# Changing a minibinder against a Listeria chemotaxis protein

The target is a methyl-accepting chemotaxis protein from Listeria, possibly a single domain of it.

Target sequence: MQNHHQETQTQVNILKEDTQEIQEIVAIINKIASQTNLLALNAAIEAARAGENGRGFAVVADEVRKLSNQVESAIRQVEESTKNITVNVSKMSAGIKEIEKSIHTSKEEISTSIDNSTKLEGSSKHLTEEALSFEKTV

Starting binder: DERERKKKVKKKGKKKKRLAKARKQFVKQLKKDAKELQKLADKSPNPAINPILKAFAEAYKKTIDRAIKKAEK

Predicted structure:
Amino acid sequence: MQNHHQETQTQVNILKEDTQEIQEIVAIINKIASQTNLLALNAAIEAARAGENGRGFAVVADEVRKLSNQVESAIRQVEESTKNITVNVSKMSAGIKEIEKSIHTSKEEISTSIDNSTKLEGSSKHLTEEALSFEKTV
Amino acid sequence: DERERKKKVKKKGKKKKRLAKARKQFVKQLKKDAKELQKLADKSPNPAINPILKAFAEAYKKTIDRAIKKAEK
Repeated sequence: MQNHHQETQTQVNILKEDTQEIQEIVAIINKIASQTNLLALNAAIEAARAGENGRGFAVVADEVRKLSNQVESAIRQVEESTKNITVNVSKMSAGIKEIEKSIHTSKEEISTSIDNSTKLEGSSKHLTEEALSFEKTV
Repeated sequence: DERERKKKVKKKGKKKKRLAKARKQFVKQLKKDAKELQKLADKSPNPAINPILKAFAEAYKKTIDRAIKKAEK
């Protein structure tokens, strides 16, 4: 029972760490995608200002803008899934805490039961000694 | 009228320099972003994210190659 609880707690902690790492990486990718999108917008503006001389640059700027939008869309889905996993990990952590509390209560009850059994053993020994003493008097 | 022609030539030269500067900065920043994504992919052992990072780095590399090719025209 305790071994099972410890293994589950360890696995939940590993999952929490993995989820935090994914969230950090997602934040970095979002930052780069946003910077690239802004860069592509500025490039498109400069290409438009150049007129005919900027047509090739305008095509590349538009391709980069589309790429950045696709990246942002894809990473948004990853971010949402990661947030859902974080919520589920929190629910698992709360459930494990409740199990730990129940184990602690059970240990206290067992300790009390052992203490009562020890007292009962002592009383039984005392009664046996009294019975033997009485037998000698007679 | 001579003033008007000189103004037009000067304006055209400014636009050409501005476009060249914008292309150079654009390519420079894309190369930097591609390196950053590749470095992140090499550093992170997470199998859920590494394929995504590699795909982004590859897309940036292809876009950089296209931009350089267009600039050579």

Nothing here was measured: all structures and effects on binding are computed predictions.

## Mutant 1

Phenylalanine in place of Leu53, in the binder's second helix, is predicted to be beneficial. Leucine touches the target's Ile25 and Ile29, while the ring also reaches Ile22, probably covering this hydrophobic patch more fully. This mutant becomes the incumbent, the design to beat.

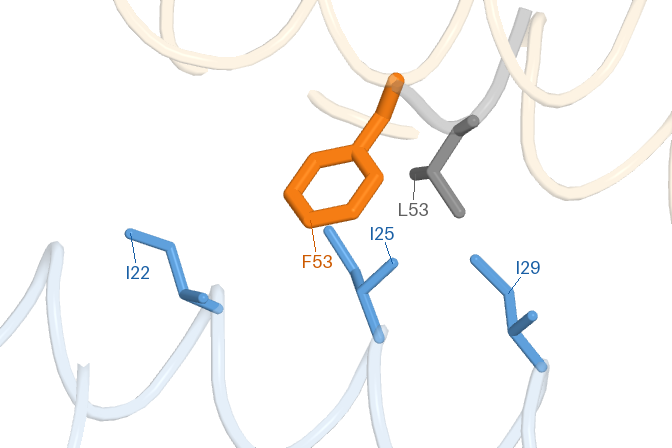
Phenylalanine (orange) replaces Leu53 (gray, from the old binder overlaid on the new pose) by target Ile22, Ile25 and Ile29 (blue). These views use one predicted model apiece and draw its polar contacts as dashes; the text follows the consensus of the predictions, so the two can differ.

## Mutant 2

Lysine in place of Ile49, in the loop between the binder's helices, is predicted to be neutral. Isoleucine rests against target Asp18 and Ile22. Lysine gives up Ile22 but forms a salt bridge with Asp18, which loses its hydrogen bond to binder Asn46. The gain and losses may cancel, and Ile49 stays.

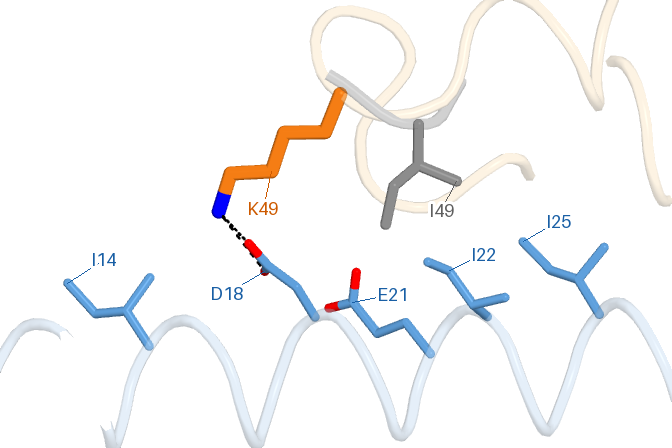
Lysine replaces Ile49 near target Asp18, Glu21 and Ile22.

## Mutant 3

The predicted effect of phenylalanine in place of Tyr60, in the binder's second helix, is neutral. Both rings meet target Ile32, Leu67 and Val71, so the hydroxyl seems dispensable. The incumbent keeps tyrosine.

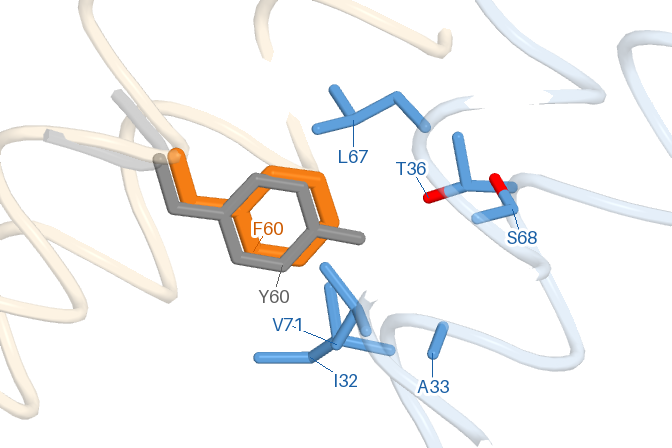
Phenylalanine replaces Tyr60 near target Ile32, Leu67 and Val71.

## Mutant 4

Arginine in place of the same Tyr60 is predicted to be strongly deleterious. It retains target Val71 and hydrogen-bonds to Ser68, but loses Ile32 and Leu67. A flexible, charged chain is apparently a poor substitute for a ring among these nonpolar residues.

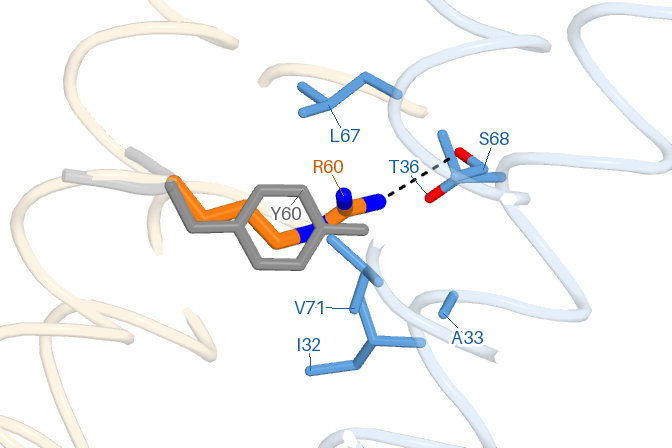
Arginine replaces Tyr60 near target Ile32, Leu67, Ser68 and Val71.

## Mutant 5

With glutamate in place of the binder's Phe53, the prediction is deleterious. Of the target isoleucines that the ring covers, only Ile25 remains in contact. Bringing a carboxylate to a hydrophobic surface probably adds a cost, since it must shed water.

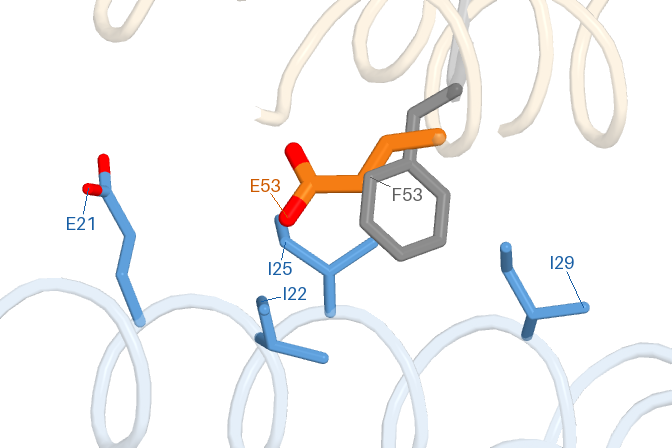
Glutamate replaces Phe53 near target Ile22, Ile25 and Ile29.

## Mutant 6

Aspartate in place of Phe53 is likewise predicted to be deleterious. The shorter acid also keeps only target Ile25, and binder Leu40 loses touch with that residue. Neither acid seems able to supply the ring's nonpolar bulk, so Phe53 stays.

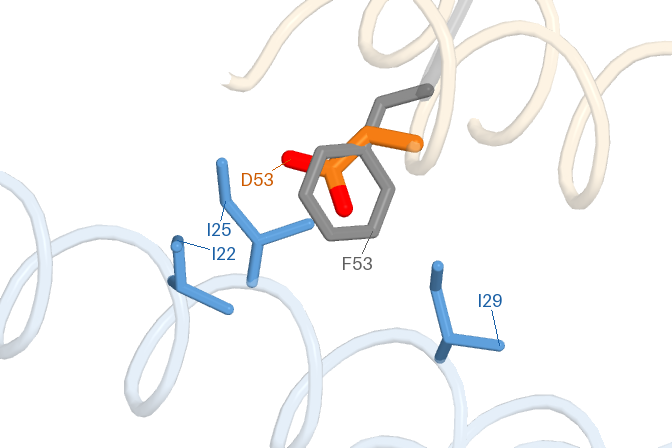
Aspartate replaces Phe53 near target Ile22, Ile25 and Ile29.

## Mutant 7

Arginine in place of the binder's loop residue Asn46, with isoleucine in place of Ala67 in its second helix, is predicted to be neutral. Arginine trades a hydrogen bond to target Asp18 for salt bridges with Glu17, Asp18 and Glu21. Isoleucine meets target Glu63 and Val64, where alanine only grazes Val60 and Val64.

Meanwhile, binder Asp33 loses target Ile32 and Thr36, perhaps offsetting the gains. The changes cannot be judged separately, and neither is kept.

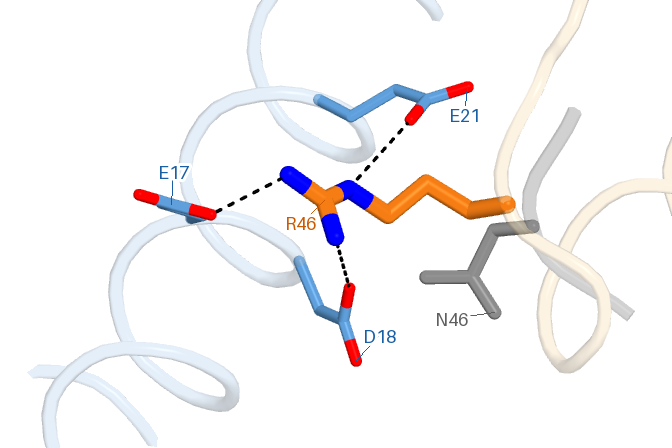
Arginine replaces Asn46 near target Glu17, Asp18 and Glu21.

## Mutant 8

Threonine in place of Pro45, in the binder's loop, comes out neutral in the prediction. Proline merely brushes target Glu21 and threonine makes no lasting contact, suggesting that little is at stake here. The incumbent stands.

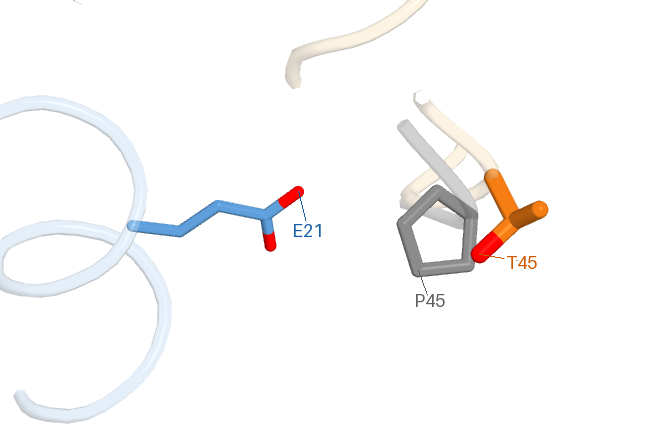
Threonine replaces Pro45 near target Glu21.

## Mutant 9

Leucine in place of Arg18, in the binder's first helix, is predicted to be deleterious. Arginine forms a salt bridge with target Glu46, whereas leucine holds no steady contact. That bridge appears to be worth the possible repulsion from nearby target Arg49.

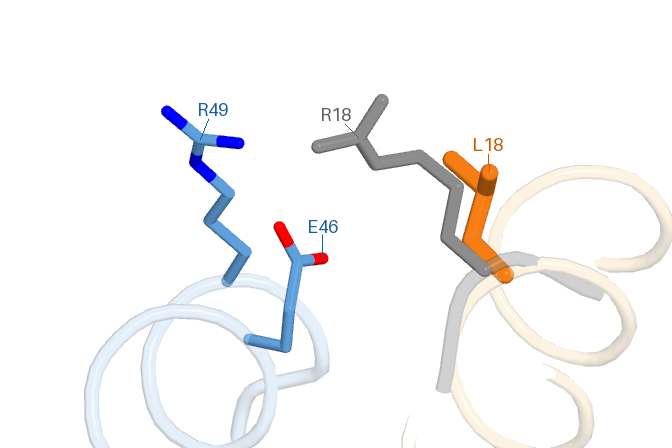
Leucine replaces Arg18 near target Glu46 and Arg49.

## Mutant 10

For valine in place of the binder's Ile49, the predicted effect is neutral. Valine preserves the contacts with target Asp18 and Ile22 and adds Glu21. Taken with the lysine mutant, this suggests a tolerant loop position. Isoleucine remains.

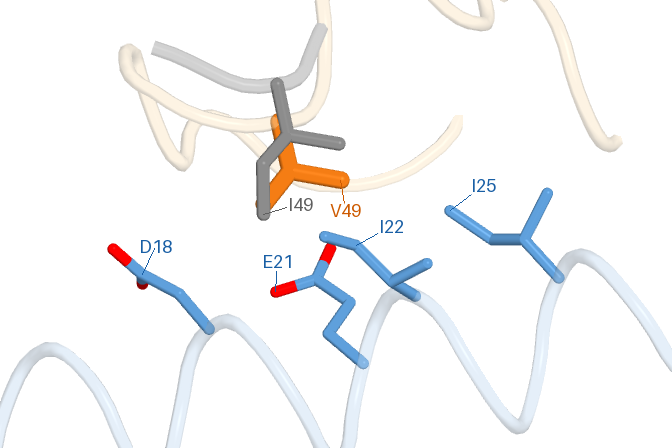
Valine replaces Ile49 near target Asp18, Glu21 and Ile22.

## Mutant 11

Valine in place of Arg23, in the binder's first helix, is predicted to be deleterious. Both residues lie against target Phe57, so the contacts do not explain the result. Valine's weaker preference for helices is one possibility.

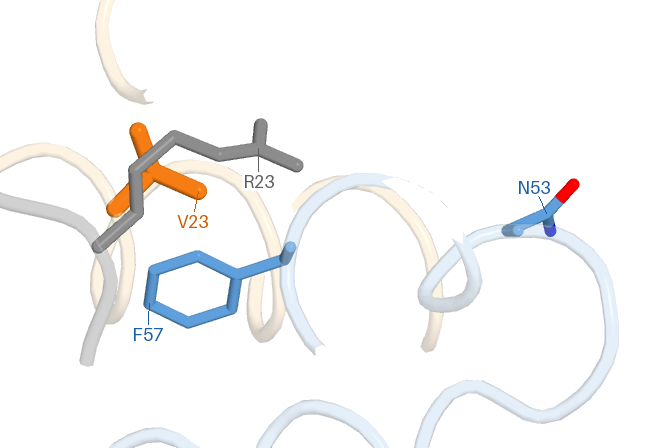
Valine replaces Arg23 near target Asn53 and Phe57.

## Mutant 12

Tyrosine in place of the binder's Phe53 gives a deleterious prediction. It hydrogen-bonds to target Glu21 and keeps Ile25, but leaves Ile22 and Ile29. The hydroxyl may draw the ring off the hydrophobic patch, so being aromatic seems insufficient here.

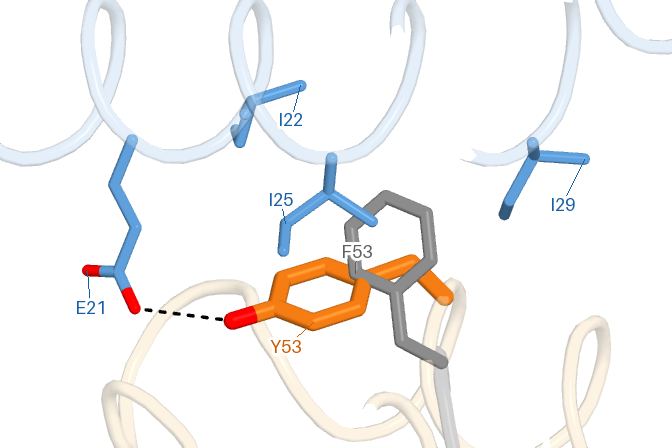
Tyrosine replaces Phe53 near target Glu21, Ile22, Ile25 and Ile29.

## Mutant 13

Arginine in place of Lys43, in the binder's loop, is predicted to be beneficial. Lysine has no persistent partner, but arginine forms salt bridges with target Glu21 and Glu24 and leans against Ile25. The charge is unchanged, so the gain probably comes from the reach and broad hydrogen-bonding surface of the guanidinium group. This mutant, carrying Phe53 and Arg43, is the new incumbent.

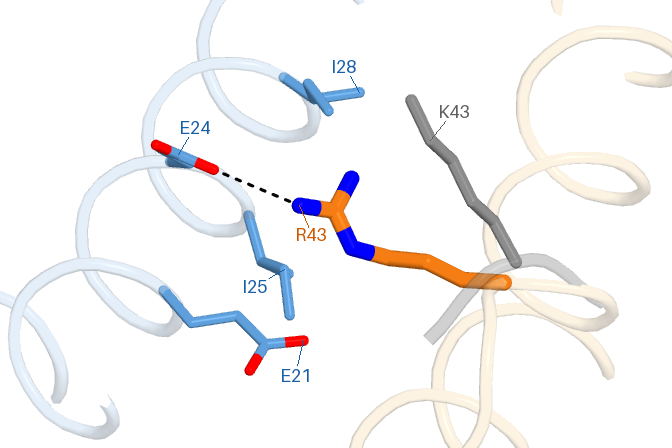
Arginine replaces Lys43 near target Glu21, Glu24 and Ile25.

## Mutant 14

Together, isoleucine in place of Leu37 in the binder's first helix and glutamine in place of Asn46 in its loop are predicted to be deleterious. Isoleucine, like leucine, touches target Ile32. Glutamine keeps asparagine's hydrogen bond to target Asp18 but drops the one to Glu21, and binder Arg43 slips off target Ile25. These losses may matter, though neither change can be blamed alone.

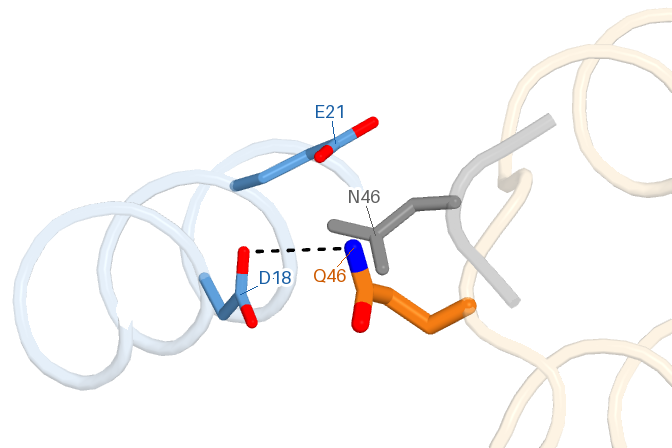
Glutamine replaces Asn46 near target Asp18 and Glu21.

## Mutant 15

Glutamate in place of the binder's Leu37 is predicted to be deleterious. Leucine sits against target Ile32, while glutamate only skims Ile29 and Ile32. A charged group probably suits this nonpolar surface poorly, and Leu37 stays.

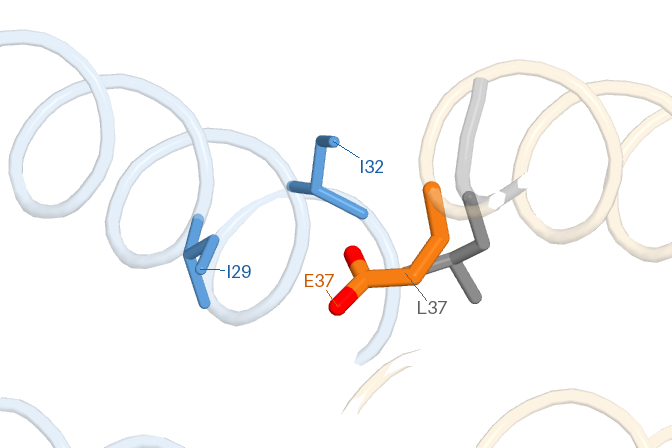
Glutamate replaces Leu37 near target Ile29 and Ile32.

## Mutant 16

Glycine in place of Gln29 in the binder's first helix, with lysine in place of Thr63 in its second, is predicted to be beneficial. Glycine nearly abandons glutamine's contact with target Leu39, and lysine touches target Leu67 as threonine does. Binder Phe26 shifts from target Ala40 and Ala61 to Leu39 and Val60, and binder Arg18 comes against target Arg49.

The same shifts appear in mutants 14 and 15, so the contacts leave the gain unexplained. Neither change can take the credit alone, and both are kept.

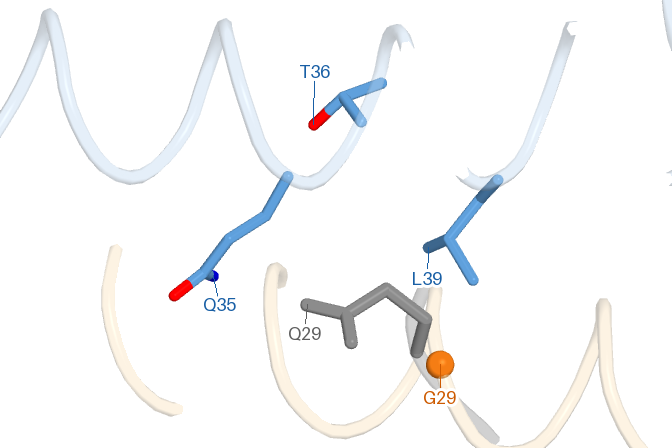
Glycine replaces Gln29 near target Gln35, Thr36 and Leu39.

## What the target wants from a binder

Mutant 16 is the best design overall, combining Gly29, Arg43, Phe53 and Lys63. It is predicted to be a large improvement on the start, with a confidently modelled interface.

Final binder: DERERKKKVKKKGKKKKRLAKARKQFVKGLKKDAKELQKLADRSPNPAINPIFKAFAEAYKKKIDRAIKKAEK

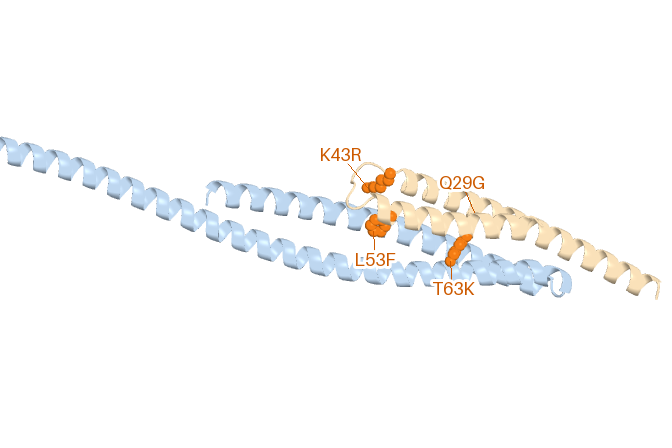
The final complex, with the target pale blue, the binder pale orange and side chains that differ from the start as orange spheres.

The predictions favor nonpolar side chains along the target's hydrophobic face. Binder position 53 does best with phenylalanine against target Ile22, Ile25 and Ile29. Position 60 accepts tyrosine or phenylalanine against target Ile32, Leu67 and Val71, and position 37 favors leucine against target Ile32. The binder's Leu19, Phe26, Leu30, Leu40 and Phe56 extend this surface, although their importance is untested.

Around that core, the predictions favor binder arginines: at 43 by target Glu21 and Glu24 (only the Glu24 bridge persists in the final model), at 18 by Glu46, and at 23 by Phe57. Binder positions 45 and 49 tolerate the changes tried, while Gly29 and Lys63 are supported only as a pair.

The predictions argue against arginine at binder position 60 above all, and against acids or tyrosine at 53, glutamate at 37, leucine at 18 and valine at 23. An added salt bridge or hydrogen bond is no guarantee of better predicted binding, especially when it costs hydrophobic contact.